Target, acylphosphatase: MSNQRIRIFVTGRVQGVFFRQTLKTRAIQNDVFGWVKNLKDGRVEAVLEGDEENVSRLIEWAHGGPANAIVEDVEIRNEKYTGEFSKFDVLY

Starting antibody Fv: VH: EVQLVQSGAEVKKPGSSVKVSCKASGGIFSSSIFSWVRQAPGQGLEWMGGIQLLQDFTNYAQKFQGRVTITADESTSTAYMELSSLRSEDTAVYYCARKINSYFDPESSAWSWGQGTLVTVSS VL: NFMLTQPHSVSESPGKTVTISCTRSSGSIRSSHVYWYQQRPGSAPTTVIYRNDERPSGVPDRFSGSIDSSSNSASLTISGLKTEDEADYYCQSTDTTTLVGVFGGGTKLTVL

The predicted pose of the binder on its target:
């Protein structure tokens, strides 16, 4: 078991489709911590921290997104695990 | 490693249709994103439409809406573009391009291009 | 939909550096990835930059891509120019509202 911290940027038709809210729900279900926000440029940004397998499942979901989303790509950046998060938030 | 081979050149009369094939090899076909792009003589590249197989989503440029149909056949690993009601202005080289969703194959995230198919529409 | 504007032509001497701009008319350049394609006369395009700044395998590291949010543009930079770099170059992105692909008008690079 190894803990992982991943930053993602999601491009496509991904704002206004409940992407952030659905990601939060799935993060809670998978014991993944961090946050998600809409960027002013139209992307969605998230930081996902937790067990490697749980984070991987969330990233897999993000490539499809919620039903109304059309995801062009998910850019993945590995970061050093910090353990700083105790919940998963939608940021504004 | 990812290769796209298109069908051969065609000469068509105005009012007819053409169907260009694009056979793909390498990578996971069902995760492919295909684009069809044309280039009229001496002109730039023009996006016609695309298909995202994983999401079962097809989209067309408004200019071609109603005249273009893009499909794919997983069993033969082949994408198709059919353009109907051909006009002389449709004379162009037609390209397919393919990338694979980075989750399934990071090395195939760049667009790979087919060799092009010349379609000549002459009366 | 938005437009991507490129210079019609650029030229530079062998060994020098050239930068080709690609300016987006509306919406953010960062909303979708920018791709760069090289097309030599009589040939199909080939991808030289994907995902804004990444190079496919086999593309020399003298090709680089960048994004500038303040000017709402992308750039292709080719250093150490060689005569073989003489080609047309296209940028491409996607309108994430309509999901339509958009090409720039292309730039003819001449290496003198």
């Amino acid at each position: 078991m190894s803990n992982q911290r991943i930053r993602i940027f999601v491009t496509g038709r991904v704002q206004g489709v409940f992407f952030r809210q659905t990601l939060k729900t799935r993060a809670i279900q998978n014991d993944v911590f961090g946050w998600v926000k809409n960027l002013k440029d139209g992307r969605v940004e998230a930081v996902l921290e937790g067990d490697e397998e749980n984070v991987s499942r969330l990233i897999e979901w993000a490539h499809g997104g919620p039903a109304n989303a059309i995801v062009e790509d998910v850019e993945i950046r590995n970061e050093k695990y910090t353990g700083e998060f105790s919940k998963f938030d939608v940021l504004y | 490693e990812v290769q796209l081979v298109q069908s051969g050149a065609e000469v068509k009369k105005p009012g007819s249709s053409v169907k260009v094939s694009c056979k793909a090899s390498g990578g996971i076909f069902s995760s492919s994103i295909f684009s069809w792009v044309r280039q009229a003589p001496g002109q730039g590249l023009e996006w016609m439409g695309g298909i995202q197989l994983l999401q079962d989503f097809t989209n067309y440029a408004q200019k071609f809406q109603g005249r273009v149909t893009i499909t794919a056949d997983e069993s033969t690993s082949t994408a198709y573009m059919e353009l109907s009601s051909l006009r002389s202005e449709d004379t162009a080289v037609y390209y397919c391009a393919r990338k694979i969703n980075s989750y399934f194959d990071p090395e195939s995230s760049a667009w790979s291009w087919g060799q092009g198919t010349l379609v000549t529409v002459s009366s | 939909n938005f437009m991507l504007t490129q210079p019609h032509s650029v030229s530079e001497s062998p060994g020098k550096t050239v930068t080709i701009s690609c300016t987006r008319s509306s919406g953010s350049i960062r909303s979708s990835h920018v791709y760069w394609y090289q097309q030599r006369p009589g040939s199909a395009p080939t991808t030289v930059i994907y995902r804004n700044d990444e190079r496919p395998s086999g593309v020399p590291d003298r090709f680089s891509g960048s994004i500038d949010s303040s000017s709402n543009s992308a750039s292709l930079t080719i250093s150490g120019l060689k005569t073989e770099d003489e080609a047309d170059y296209y940028c491409q992105s996607t309108d994430t509202t309509t999901l339509v692909g958009v090409f720039g008008g292309g730039t003819k690079l001449t290496v003198l």

The site spans a target helix (Ser56 to Gly64), a strand (Ile70 to Ile76), and nearby Gly12, Asp41 and Arg43. Antibody residues are marked heavy or light, unmarked residues belong to the target, and numbering is sequential along each chain. All structures and outcomes are computational predictions, untested by experiment. Each mutant is built on and compared with the baseline, the best design up to that point.

## Mutant 1

Heavy Lys99Asn and heavy Asn101Ser shorten two CDR-H3 residues: the lysine grazes Glu72, and the asparagine rests against His63. The mutant is a poorer predicted binder and is dropped. It cannot be placed reliably on the target. Losing a positive charge near the acidic strand may contribute, but the two effects cannot be separated.

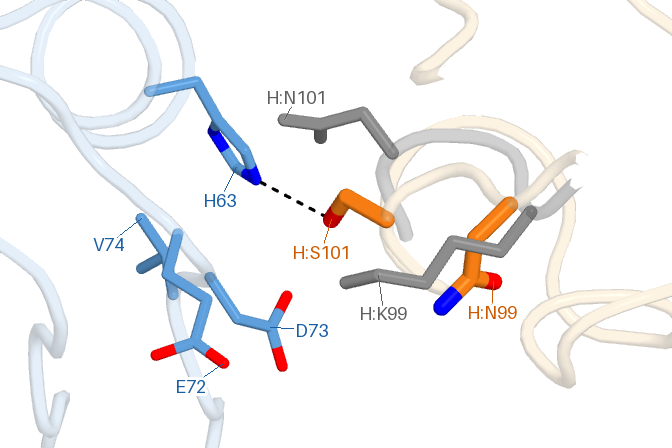
Heavy Lys99Asn and Asn101Ser near His63, Glu72 and Asp73, with old side chains gray, new ones orange and target residues blue. Each close-up shows one of several predicted models, with close polar atoms joined by dashes; the text counts only contacts that most of the models share.

## Mutant 2

Light Arg30Pro replaces an arginine that lies against Asp41 and Arg43 and hydrogen-bonds to Arg43 through its backbone. Light Thr96Ser trims a residue touching Gly12. Predicted binding is much weaker, and the baseline stands. No dependable pose emerges; proline may distort CDR-L1, while serine lacks a methyl group that may help cover Gly12.

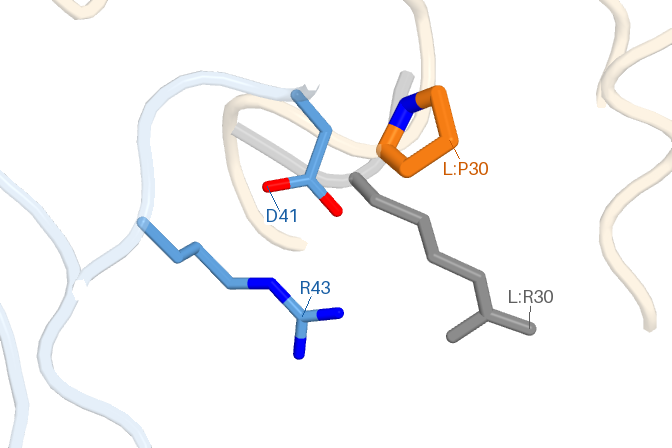
Light Arg30Pro with Asp41 and Arg43.

## Mutant 3

Light Ser28Asp alters a CDR-L1 serine touching Asp41. The mutation is computed to be favorable and enters the baseline. The aspartate still touches Asp41, a pairing of like charges that does not explain the gain. A shift elsewhere might: heavy Lys99 and Asn101 gain hydrogen bonds to the Glu72 backbone, although heavy Ser102 loses its bond to Asp73.

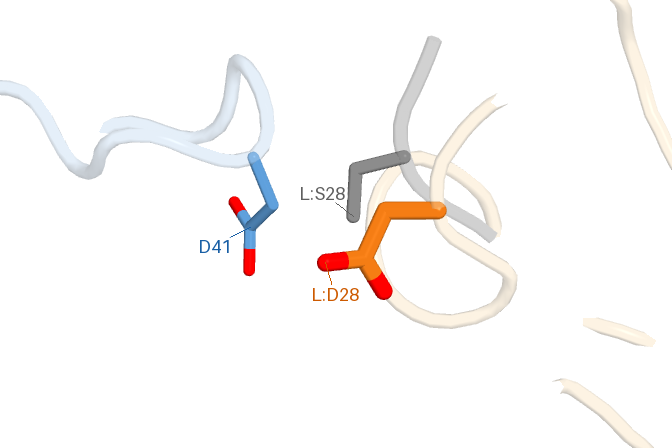
Light Ser28Asp beside Asp41.

## Mutant 4

Heavy Tyr103Lys replaces a CDR-H3 ring lying against Ser56, Ile59 and Ile76, and light Asp28Leu replaces the aspartate next to Asp41. The pair comes out far behind in the prediction and is discarded. Its placement is uncertain, but a charged lysine plausibly suits the two isoleucines poorly. The leucine may also contribute.

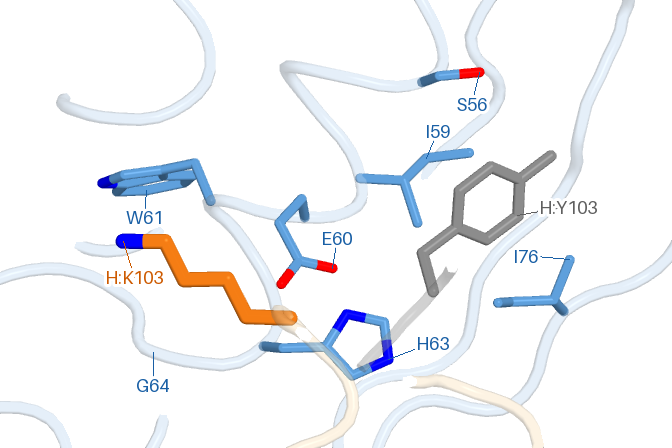
Heavy Tyr103Lys laid onto the baseline pose, near Ser56, Ile59, Glu60 and Ile76.

## Mutant 5

Heavy Gln52Tyr changes a CDR-H2 glutamine that scarcely reaches Ile70 and Val71. Light His33Asn changes a CDR-L1 histidine that hydrogen-bonds to Asp73 and leans on it and Glu75. This is a much better predicted binder and becomes the baseline.

The tyrosine packs against Ile70, and the smaller asparagine keeps the Asp73 bond. Heavy Ile33 now meets Glu72, heavy Leu54 meets His63, and heavy Gln55 bonds to the His63 backbone. A ring over Ile70 and less bulk by Asp73 may together seat the heavy chain more closely.

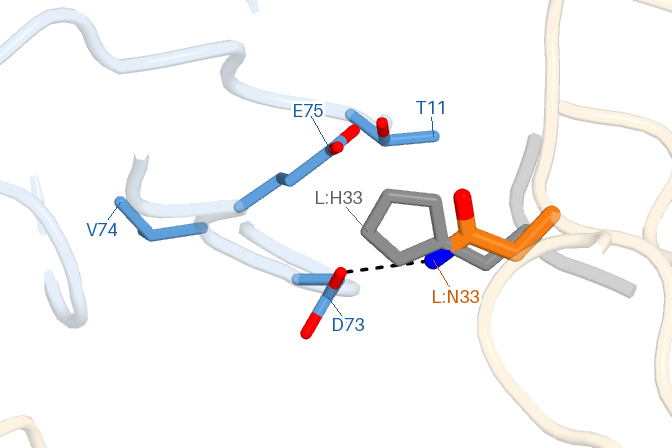
Light His33Asn with Asp73 and Glu75.

## Mutant 6

Heavy Phe104Leu removes a CDR-H3 ring resting on Glu60. Light Arg51Asn removes a CDR-L2 arginine that forms a salt bridge with Asp73 and touches Glu75. The combination is computed to be strongly unfavorable and is not kept. The leucine only brushes Glu60, and the asparagine only brushes Asp73. The lost salt bridge is a likely cause, though reduced packing may share responsibility.

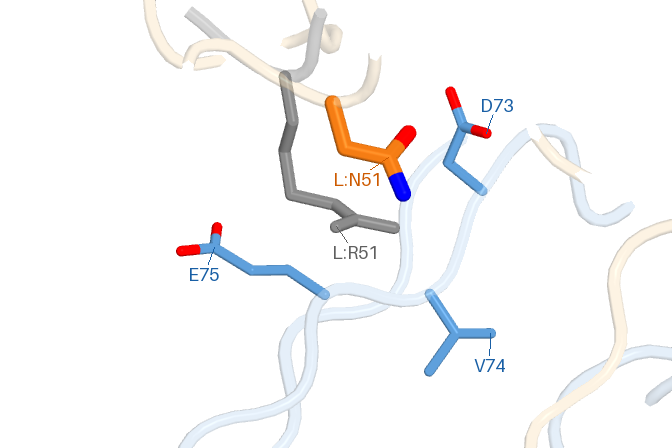
Light Arg51Asn with Asp73, Val74 and Glu75.

## Mutant 7

Heavy Ile33Val shortens a CDR-H1 residue touching Glu72, while heavy Tyr103Leu replaces the ring on Ser56, Ile59 and Ile76. Predicted binding is about the same, so the baseline stays. The valine makes no lasting contact. The leucine loses Ile76 but retains Ser56, Ile59 and a backbone hydrogen bond to Glu60, suggesting that a nonaromatic hydrophobic side chain suffices here.

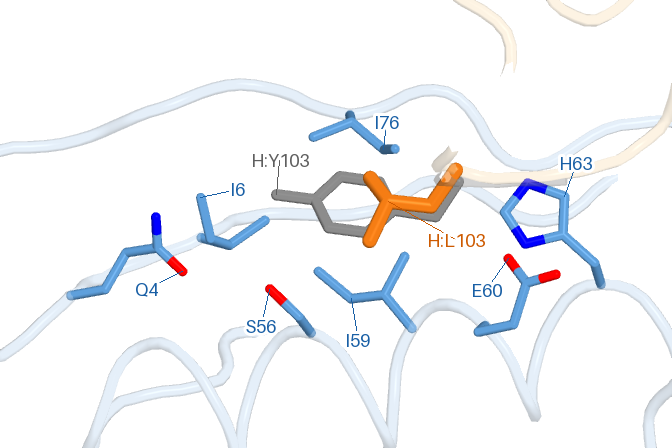
Heavy Tyr103Leu among Ser56, Ile59, Glu60 and Ile76.

## Mutant 8

Heavy Ser109Arg and light Ser31Ala change two peripheral serines, the first skimming Asp73 and the second Thr11, Asp41 and Arg43. The mutant comes out roughly level in the prediction and is not adopted. The arginine forms a salt bridge with Asp73 and hydrogen bonds to His63 and the Val74 backbone, while the alanine stays marginal. The cost of desolvating and ordering an arginine may offset its new bonds.

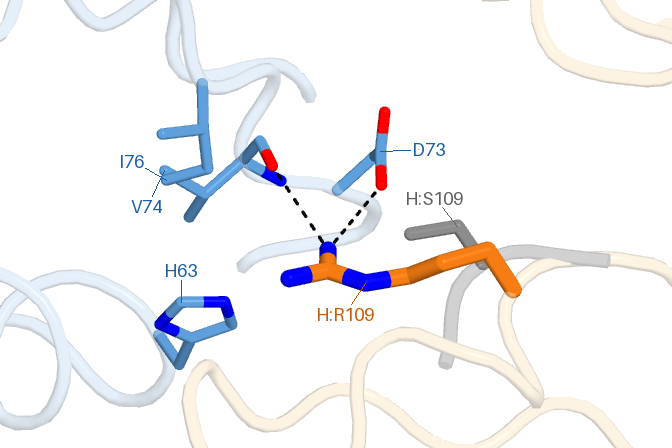
Heavy Ser109Arg with His63, Asp73 and Val74.

## Mutant 9

Heavy Asn101Arg replaces an asparagine hydrogen-bonded to the backbones of His63 and Val71. Light Thr94Asn replaces a CDR-L3 threonine bonded to Glu72. The result is a far poorer predicted binder, and neither mutation is retained. Light Asn94 preserves the Glu72 contacts, but heavy Arg101 loses the His63 backbone bond. Heavy Leu54 and Gln55 also lose their hold on His63, and heavy Lys99 its salt bridge with Asp73. Arginine may be too bulky between helix and strand.

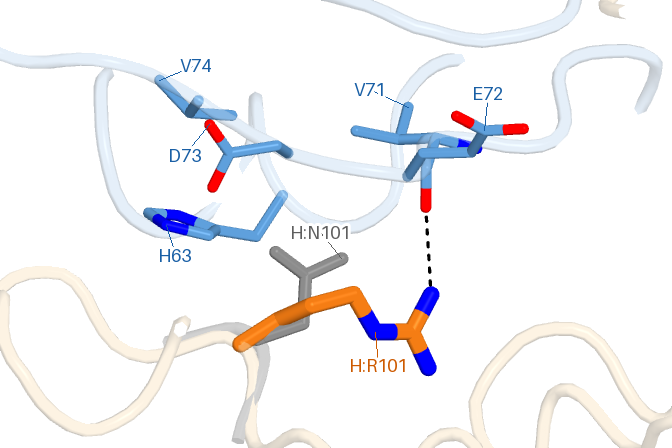
Heavy Asn101Arg with His63 and Val71 to Val74.

## Mutant 10

Light Ser31Val alters the serine at the fringe of Thr11, Asp41 and Arg43, and light Asn33His restores histidine in place of the asparagine bonded to Asp73. Predicted binding is much weaker, leaving the baseline in place. The valine touches Asp41, and the histidine bonds to Asp73 and Glu75, yet the contacts gained by heavy Ile33, Leu54 and Gln55 in mutant 5 disappear. This fits a preference for less bulk at light 33, although the valine could also be responsible.

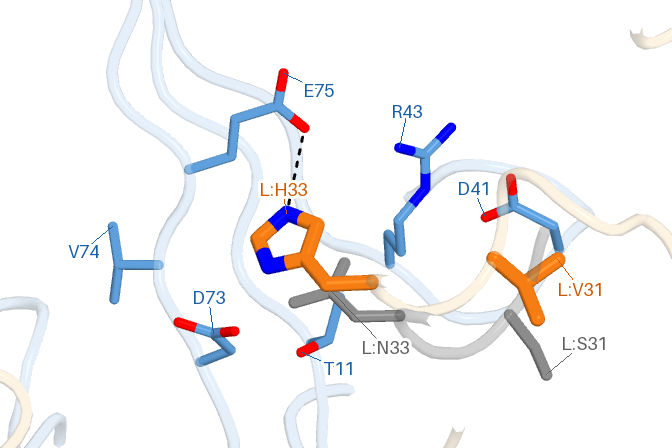
Light Ser31Val and Asn33His with Asp41, Arg43, Asp73 and Glu75.

## Mutant 11

Heavy Tyr52Ala removes the ring that covers Ile70. This single mutation comes out far behind in the prediction and is rejected. Alanine has no stable contact with the target, and heavy Ile33, Leu54 and Gln55 again lose their contacts with Glu72 and His63. The large side chain appears to support its neighbors as well as covering Ile70.

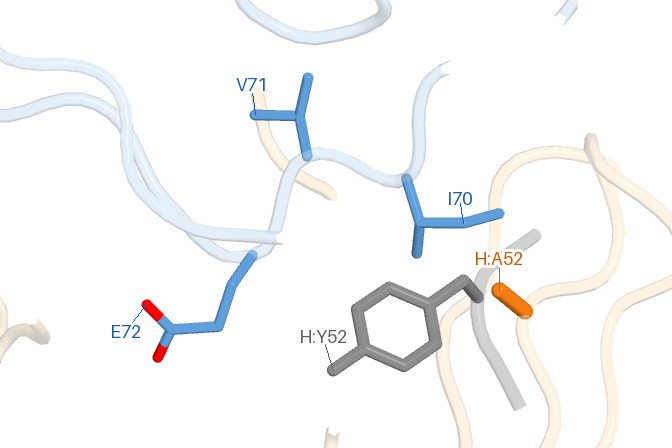
Heavy Tyr52Ala with Ile70, Val71 and Glu72.

## Mutant 12

Heavy Tyr52Phe takes only the hydroxyl from the same ring over Ile70. The change is computed to be about neutral, and tyrosine stays. Phenylalanine packs against Ile70 and Glu72. Together with the alanine result, this suggests that the ring does the work and the hydroxyl is dispensable.

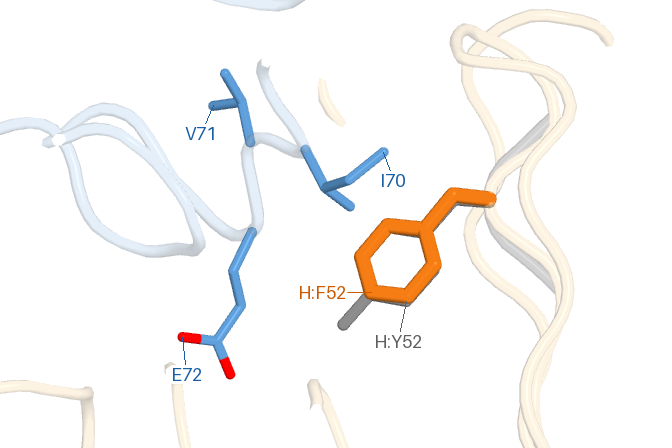
Heavy Tyr52Phe with Ile70, Val71 and Glu72.

## Mutant 13

Light Thr96Glu puts a longer, acidic side chain where threonine sits against Gly12. The mutant is a much poorer predicted binder and is set aside. Glutamate makes only glancing contact with Gly12, Arg13 and Asp41, and contacts of heavy Ile33, Leu54 and Gln55 are lost. The close approach to glycine probably favors a compact residue, and Asp41 may repel the added charge.

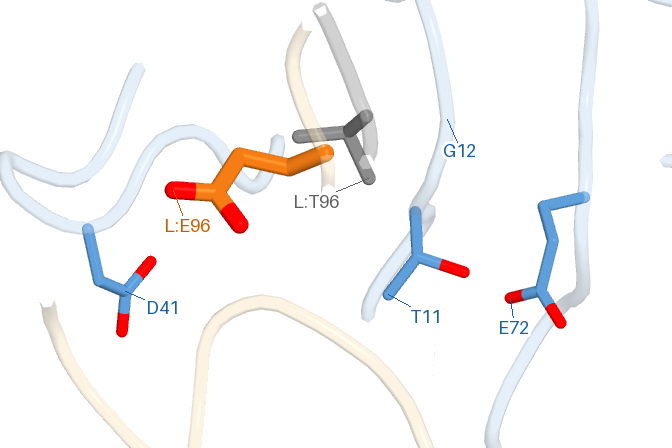
Light Thr96Glu near Thr11, Gly12, Asp41 and Glu72.

## Mutant 14

Heavy Phe104Tyr adds a hydroxyl to the ring on Glu60, and light Leu99Met changes a CDR-L3 leucine touching Ile70. Predicted binding is stronger, and both mutations join the baseline. The tyrosine remains on Glu60, while methionine reaches Gly12 and Arg13 as well as Ile70; light Thr94 loses its bond to Glu72. The longer reach of flexible methionine may explain the gain, but neither mutation is tested alone.

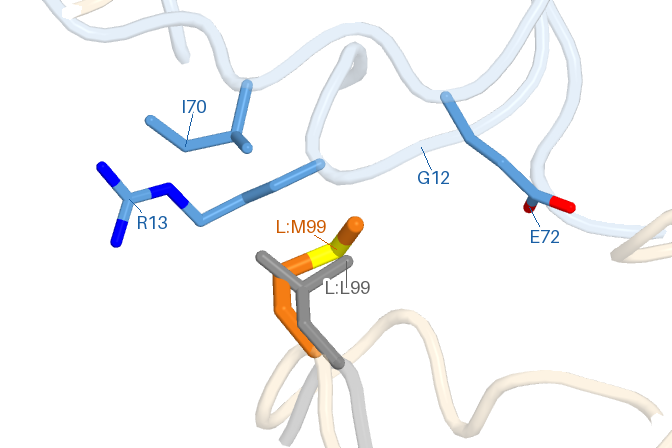
Light Leu99Met with Gly12, Arg13 and Ile70.

## Mutant 15

Heavy Tyr52Leu and heavy Tyr104Ile exchange the rings on Ile70 and Glu60, respectively, for branched aliphatic side chains. The pair is computed to be unfavorable and is not carried forward. Leucine still touches Ile70, but isoleucine makes no persistent contact, and heavy Ser102 loses a hydrogen bond to Glu60. A looser fit on the helix seems likely, though a cost at heavy 52 cannot be excluded.

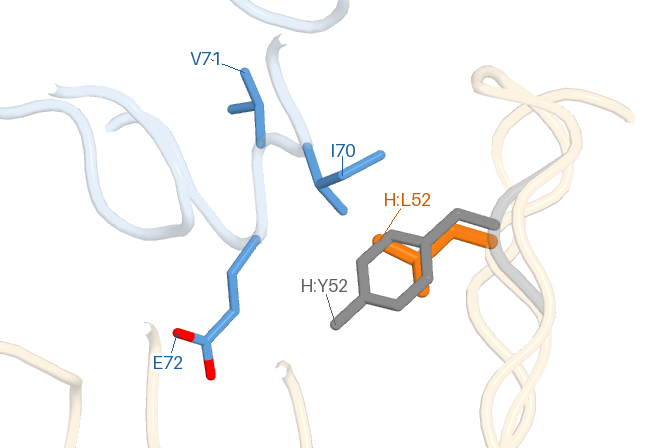
Heavy Tyr52Leu with Ile70, Val71 and Glu72.

## Overall design and target preferences

The best design is mutant 14, a far better predicted binder than the start. It carries heavy Gln52Tyr and Phe104Tyr with light Ser28Asp, His33Asn and Leu99Met.

Its sequence: VH: EVQLVQSGAEVKKPGSSVKVSCKASGGIFSSSIFSWVRQAPGQGLEWMGGIYLLQDFTNYAQKFQGRVTITADESTSTAYMELSSLRSEDTAVYYCARKINSYYDPESSAWSWGQGTLVTVSS VL: NFMLTQPHSVSESPGKTVTISCTRSSGDIRSSNVYWYQQRPGSAPTTVIYRNDERPSGVPDRFSGSIDSSSNSASLTISGLKTEDEADYYCQSTDTTTMVGVFGGGTKLTVL

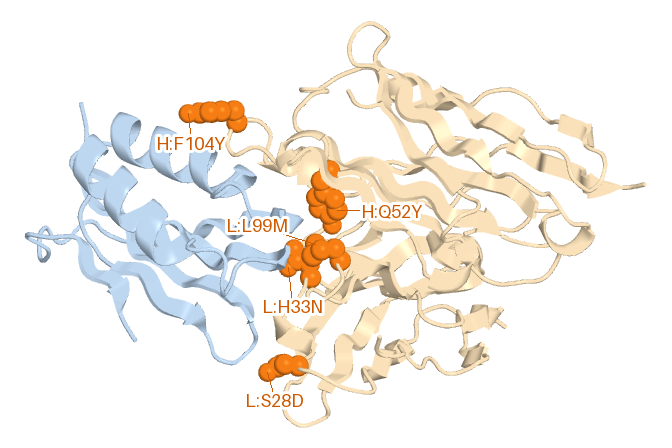
The whole final complex, with the target pale blue, the antibody pale orange and side chains that differ from the start as orange spheres.

The predictions favor hydrophobic cover for Ile70, from tyrosine or phenylalanine at heavy 52 alongside heavy Phe57 and light Met99. On the helix, they favor a hydrophobic residue at heavy 103, where tyrosine and leucine both serve, and probably a ring at heavy 104 against Glu60. Heavy Asn101 links the helix and strand backbones. Acidic Asp73 appears best met by light Arg51, heavy Lys99 and a compact light Asn33, while Gly12 suits a small, uncharged residue such as light Thr96.

The clearest things to avoid are alanine at heavy 52 and glutamate at light 96. Paired mutations also argue, less directly, against proline at light 30, arginine at heavy 101, lysine at heavy 103 and removing positive charge near Asp73. Extra hydrogen bonds alone do not ensure stronger predicted binding; the models generally favor side chains that keep the heavy-chain loops seated against His63 and Ile70.